Student: A methionine lies on one strand of this site, within reach of several hydrophobic binder side chains. The target is a nuclear transport factor 2 family protein from Rhodobacterales, and the binder is an 86-residue minibinder.

Target sequence: MATYQAILMHGGREAEATREFDGPDDLMAGSPAAVMRTYMEWVDAHAGVGHVDYELNAAMKSKDGRVVTTLGSLIFHGNDHQPFVCMISKG

Starting binder: MIKEKTKEIANLMKELVEVGKNNPAVEFEPAEISDEQYEYMARELLAGQLYRAIKRGEEANLGKPLIKLLKGQIKALKEKKRRALQ

Predicted complex (target, then binder):
Amino acid sequence: MATYQAILMHGGREAEATREFDGPDDLMAGSPAAVMRTYMEWVDAHAGVGHVDYELNAAMKSKDGRVVTTLGSLIFHGNDHQPFVCMISKG
Amino acid sequence: MIKEKTKEIANLMKELVEVGKNNPAVEFEPAEISDEQYEYMARELLAGQLYRAIKRGEEANLGKPLIKLLKGQIKALKEKKRRALQ
């Protein structure tokens, strides 16, 4: 297990997401979409805010594999779509 | 002004996606994002940042945290040689 940082900003009125999370040592080897999914699953399990769905417009990883950046929409309460940007890195 | 900040954020989001498209070794979902959609997303992101800052009793710093994040994302996608930052 390793510590990762996620910075997520969105258009909604909900609280900001947690900046640090734990994940498998090889998380950043996965696809950008898989990295985002792992983070959102961690939020579901630890943030105590209920399930928040999302849709991706873009998911990108740096050539050195150190940073994943995503953008798209969060779906609060199943019907409140708000844009977001997110950056995930090890460390 | 909010209108000027919205355009700045939208342009940064567009640049972020364009830089990502130049990284063929990474997965990229090829969404067609119009200039109008970038501006809409930017406007909503800025409104959310402002709302939450005011709710917490903080200085709003109109768009600055969002701009800082976007610029950092762009820099990270462009960097090839550095694996550890100072």

How does the binder sit at the outset?

Tutor: Every structure and every verdict on binding here comes from computation, with nothing measured. That methionine, target Met60, meets binder Leu16, Phe28 and Leu77. The binder's second helix lies against target His10 and Pro83, and its third covers target Ile7, Met9 and Met87. Each trial makes substitutions in the best binder so far, the template, and is compared with it.

Student: What does Tyr51→Lys do in the second helix?

Tutor: It is predicted to be tolerated, with no gain, so the template stays. Tyr51 rests against target Arg13, whereas lysine finds no lasting partner. That contact may be dispensable, although new backbone hydrogen bonds to target Lys63 could mask its loss.

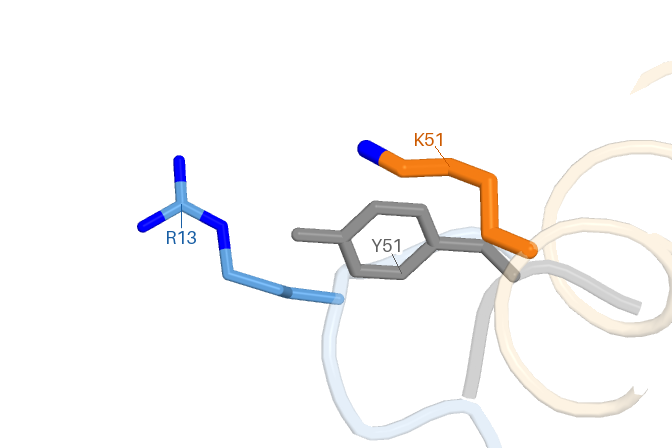
Tyr51→Lys beside target Arg13, with the old side chain gray, the new one orange and target residues blue. The close-ups each come from a single predicted structure, whose polar contacts are dashed; the description keeps to bonds found in a majority of the models.

Student: And Gly20→Lys in the first helix, with Phe28→Ile in the strand?

Tutor: The pair is expected to hurt. Phe28 covers target Ala58 and Met60, but the smaller isoleucine reaches only Met60. Lys20 makes no stable contact where glycine grazed that methionine. Either substitution could be responsible.

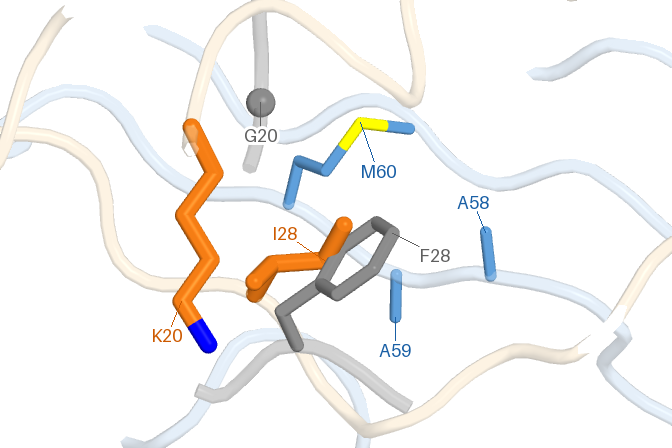
Gly20→Lys and Phe28→Ile near target Ala58, Ala59 and Met60.

Student: What about Gly20→Met alone?

Tutor: It is predicted to be severely damaging. The new side chain reaches target Ala58, Met60 and Thr69, but binder Leu16 and Phe28 both lose Met60. Bulk here seems to displace existing packing.

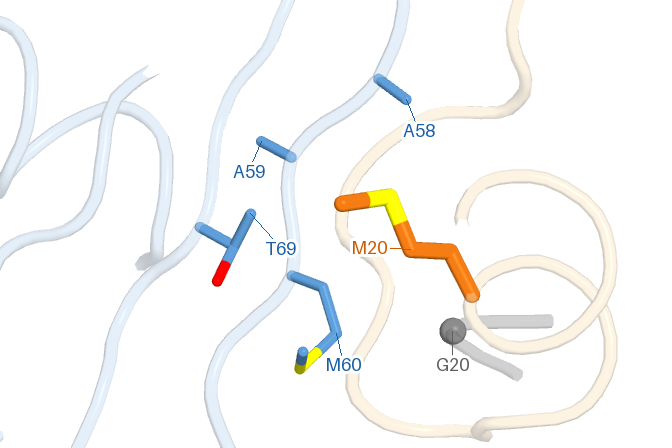
Gly20→Met with target Ala58, Met60 and Thr69.

Student: How does Asn23→Tyr fare in the following loop?

Tutor: The prediction is essentially unchanged, and the template stays. Asparagine only brushes target Lys61 and Lys63, and tyrosine settles on nothing, suggesting a peripheral position.

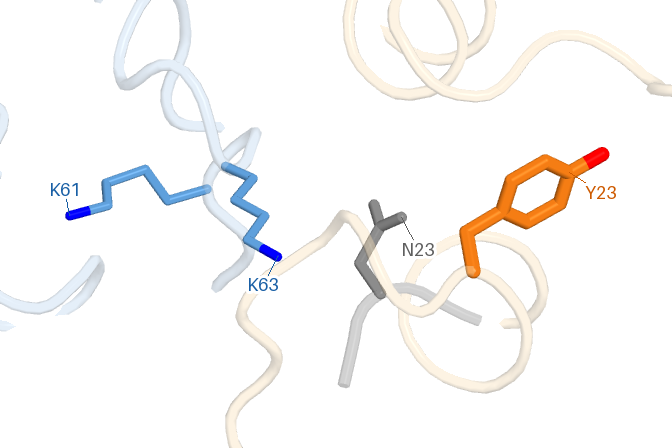
Asn23→Tyr near target Lys61 and Lys63.

Student: What happens with Ala60→Lys, in another binder loop?

Tutor: It is predicted to be advantageous and enters the template. Neither side chain holds the target. Elsewhere, binder Met13 gains target Leu71, and the backbone of binder Pro24 and Ala25 bonds to target Lys63, while some other packing disappears. Any benefit appears indirect.

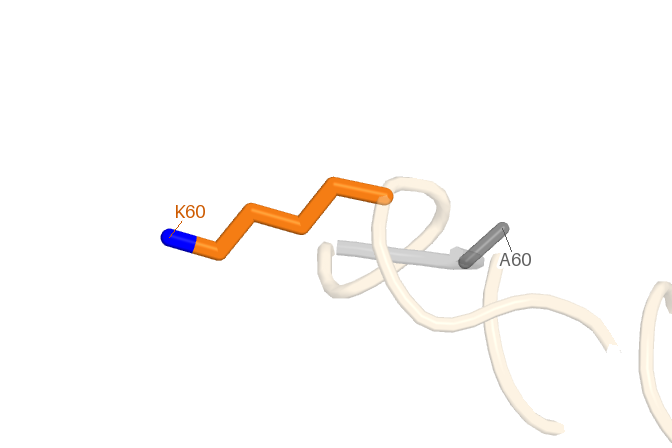
Ala60→Lys, with the old binder laid onto the new pose and no target residue close enough to draw.

Student: And Leu69→Phe in the third helix?

Tutor: This one is expected to hurt. The ring keeps leucine's contacts with target Ile7 and Met87 and adds Met9 and Val85. However, binder Leu66 loses target Val85 and binder Leu16 loses target Met60, so the ring may gain at other residues' expense.

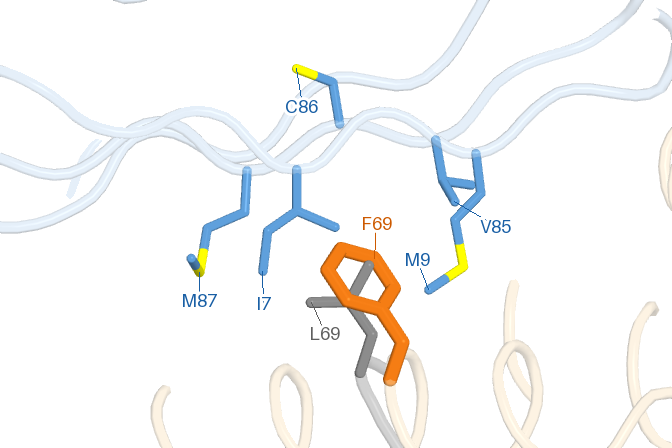
Leu69→Phe among target Ile7, Met9, Val85 and Met87.

Student: What of Pro30→Lys with Glu32→Gly, just past the strand?

Tutor: Together they are expected to help, and both are carried forward. Lys30 lies against target Leu56, where proline had no lasting contact, while position 32 has no partner before or after. Lysine's hydrocarbon stem may supply packing, or the loop may settle more easily, but the two effects cannot be separated.

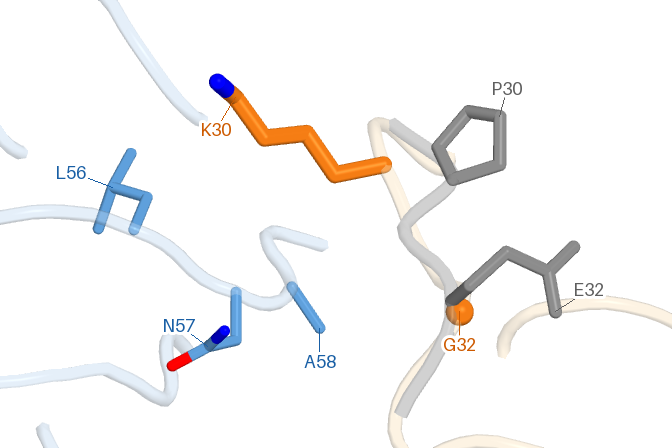
Pro30→Lys and Glu32→Gly near target Leu56, Asn57 and Ala58.

Student: How about Gln49→Asn in the second helix?

Tutor: It is predicted to be highly damaging. Glutamine only skims target Met9 and Glu16 in this template, and the variant cannot be placed reliably on the target. Such light contacts don't explain so large an effect.

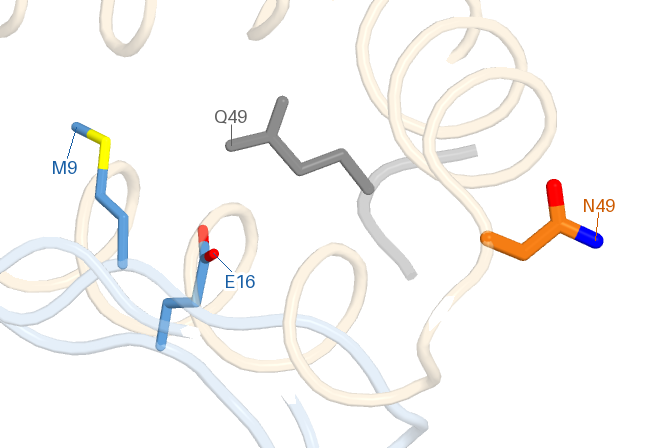
Gln49→Asn laid onto the earlier design's pose, near target Met9 and Glu16.

Student: And Val17→Ala in the first helix, with Glu29→Leu in the strand?

Tutor: They are expected to hurt badly. Alanine loses valine's contact with target Leu71. Glu29 lies against target Pro32 and hydrogen-bonds to Ser31 and the Ala33 backbone, bonds that leucine's side chain cannot make. Its backbone pairing with target Ala59 also goes. Both the hydrophobic and the polar losses may contribute.

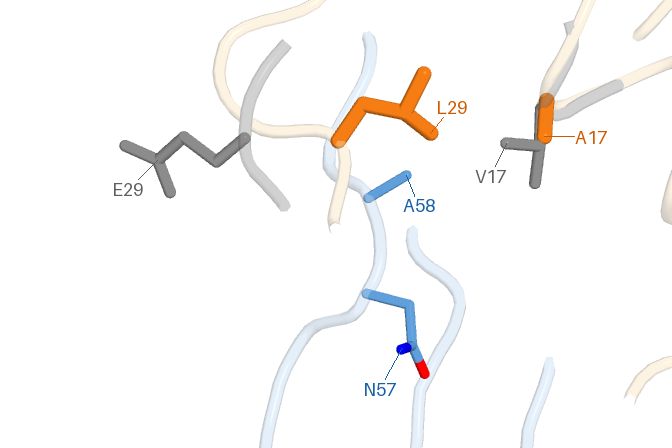
Val17→Ala and Glu29→Leu near target Asn57 and Ala58, with the old binder laid onto the new pose.

Student: What about Met13→Leu in the first helix, with Ala76→Phe in the third?

Tutor: That combination is predicted to be advantageous and becomes the template. Leu13 keeps methionine's contact with target Leu71. Phe76 spreads over target Ser62, Arg66 and Val67, where alanine had no steady hold in the previous template. Filling that space is a plausible reason, though neither substitution is tested alone.

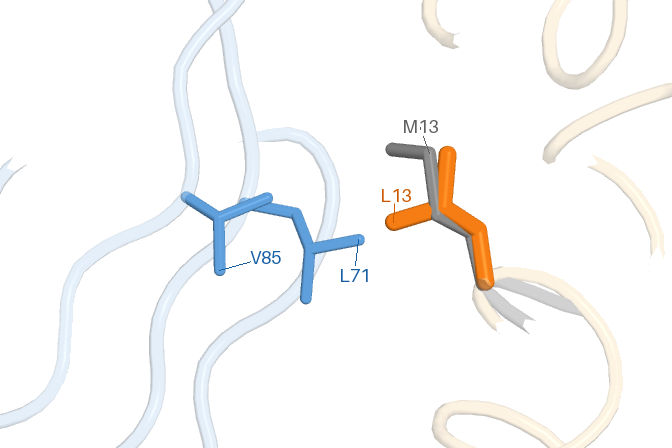
Met13→Leu beside target Leu71 and Val85.

Student: What does Leu69→Phe do on this template?

Tutor: Here it is predicted to be tolerated, without being adopted. Leucine already touches target Ile7, Met9 and Met87, and the ring adds Val85. This time binder Leu16 keeps target Met60. The cost of a substitution apparently depends on the surrounding design.

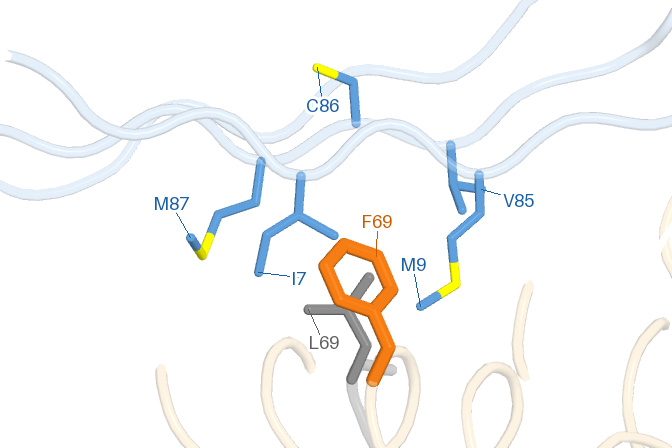
Leu69→Phe with target Ile7, Met9, Val85 and Met87.

Student: And Tyr51→Glu?

Tutor: It is expected to hurt. Glutamate hardly reaches target Arg13, so no salt bridge replaces the ring's packing, and binder Arg52 loses a hydrogen bond to target His10. Lysine was tolerated with similar losses, so the negative charge may be the problem, perhaps by distracting neighbouring Arg52.

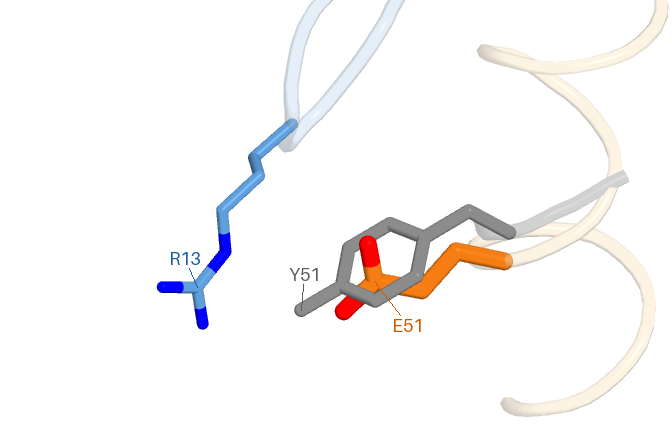
Tyr51→Glu beside target Arg13.

Student: How do Leu13→Trp and the loop substitution Ile33→Val fare?

Tutor: They are predicted to be damaging. Valine keeps isoleucine's contact with target Asn57, but tryptophan moves from target Leu71 to Val85, and binder Met41 loses Leu71 too. The large ring may fit poorly, although valine could share the blame.

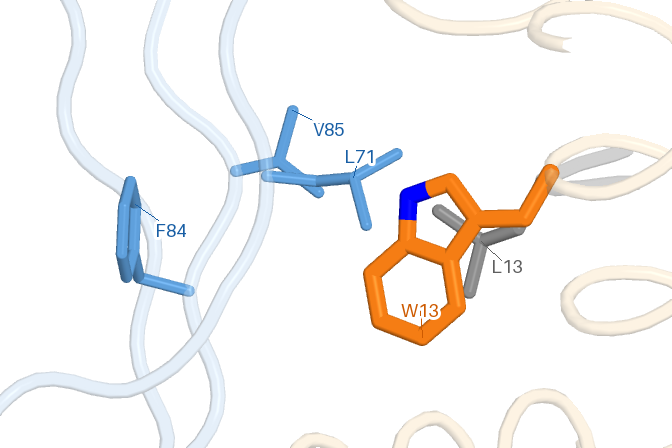
Leu13→Trp near target Leu71, Phe84 and Val85.

Student: What about Gln49→Tyr with Lys80→Glu, the latter in the third helix?

Tutor: This pair is expected to hurt. In the present template, Gln49 hydrogen-bonds to target Glu16 and the His10 backbone. Tyrosine keeps the Glu16 bond and touches target Met9, but loses the backbone bond. Reversing the charge at position 80 trades a salt bridge with target Asp64 for one with Arg66, leaving a like charge nearby either way. Neither substitution can be singled out.

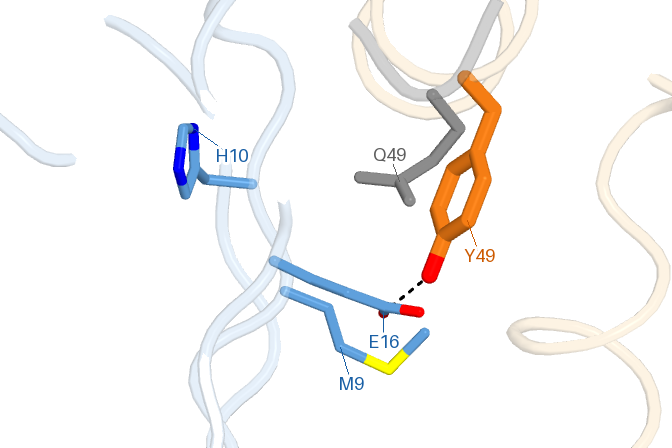
Gln49→Tyr with target Met9, His10 and Glu16.

Student: And Gly48→Gln, in the second helix?

Tutor: It is predicted to be damaging. Glycine sits lightly against target His10, Gly11 and Gly12. Glutamine presses on Gly11, while binder Gln49, Tyr51 and Arg52 each lose a contact. Having no side chain here probably lets the helix approach the target loop closely.

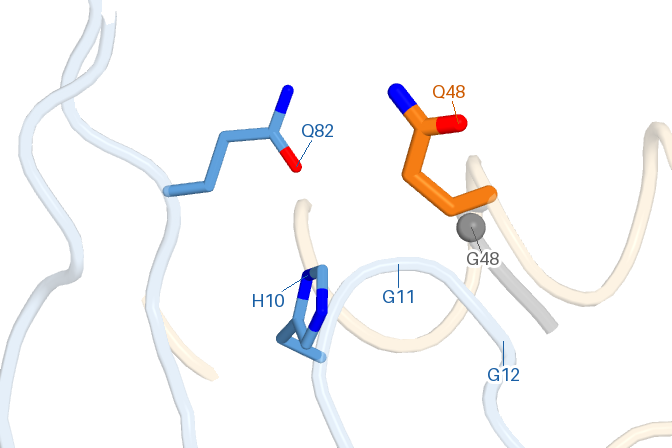
Gly48→Gln near target His10, Gly11 and Gly12.

Student: What happens when Phe28→Ala accompanies Tyr51→Glu?

Tutor: They are expected to hurt greatly. No reliable pose emerges, so the fate of the contacts with target Ala58, Met60 and Arg13 cannot be read. Tyr51→Glu alone costs less on the same template, which suggests that removing the Phe28 ring adds to the harm.

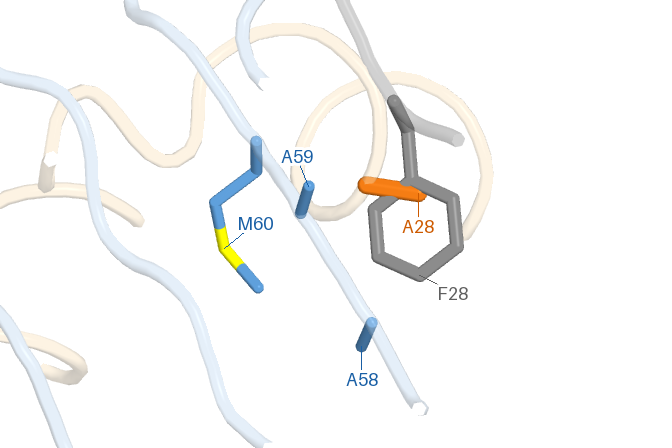
Phe28→Ala laid onto the earlier design's pose, beside target Ala58, Ala59 and Met60.

Student: How about Leu13→Ile, with Val26→Leu in the strand?

Tutor: The pair is predicted to be very damaging. Isoleucine loses target Leu71. Leu26 extends from target Met60 to Lys61 and Ser62, while binder Leu16 loses Met60 and binder Glu29 loses its bond to target Ala33. Altered branching, crowding along the strand, or both may be at work.

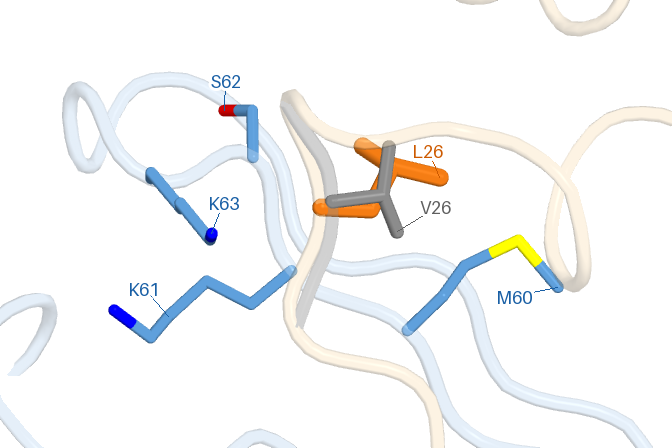
Val26→Leu beside target Met60, Lys61 and Ser62.

Student: And Leu69→Ile?

Tutor: It is expected to hurt. Isoleucine retains target Met9 and Met87 but misses Ile7, and the binder's second helix loses several contacts. The two residues are the same size, so shape probably matters here.

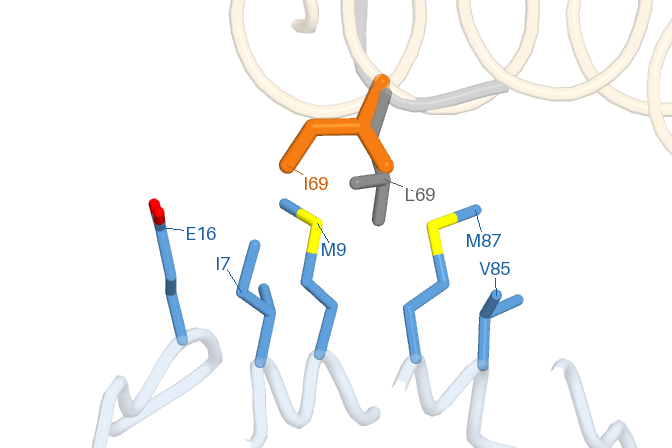
Leu69→Ile among target Ile7, Met9 and Met87.

Student: What does Gln49→Val do?

Tutor: It is predicted to be tolerated, leaving the template as it is. Valine gives up both of glutamine's hydrogen bonds and only grazes target Met9 and His10. Those bonds therefore seem dispensable, and the contacts don't explain why asparagine fares so much worse on an earlier template.

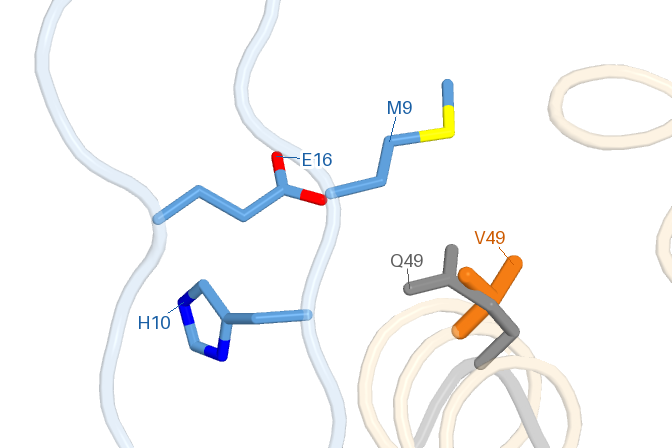
Gln49→Val near target Met9, His10 and Glu16.

Student: Which design comes out best overall?

Tutor: The one carrying Met13→Leu, Pro30→Lys, Glu32→Gly, Ala60→Lys and Ala76→Phe. It is predicted to be far better than the start, with a confidently modelled interface.

Final binder: MIKEKTKEIANLLKELVEVGKNNPAVEFEKAGISDEQYEYMARELLAGQLYRAIKRGEEKNLGKPLIKLLKGQIKFLKEKKRRALQ

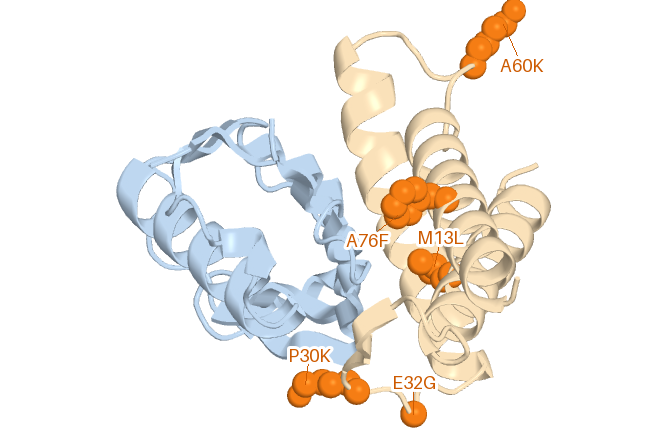
The whole final complex, with the target pale blue, the binder pale orange and side chains that differ from the start as orange spheres.

Student: So what does this target want from a binder?

Tutor: The predictions favor a binder strand that pairs with the backbone of target Asn57, Ala59 and Lys61, surrounded by closely fitted hydrophobic side chains. Binder Leu16, Val26 and aromatic Phe28 gather around target Met60, while binder Leu13 and Val17 cover target Leu71. On the third helix, they favor leucine at 69 against target Ile7, Met9 and Met87, and, in combination with Leu13, a ring at 76 over target Val67.

Polar contacts border that packing. Binder Glu29 bonds to the backbone of target Ala33, and binder Arg52 engages target His10 and Glu16, though Arg52 itself is never varied. Binder positions 49 and 51 accept valine and lysine respectively, but not every replacement.

The predictions also favor keeping glycine at binder positions 20 and 48, and avoiding asparagine at 49, glutamate at 51 and isoleucine at 69. Paired trials caution, less firmly, against shrinking Phe28 or putting tryptophan or isoleucine at 13. Extra bulk looks most promising where it fills open space and leaves neighbouring contacts in place.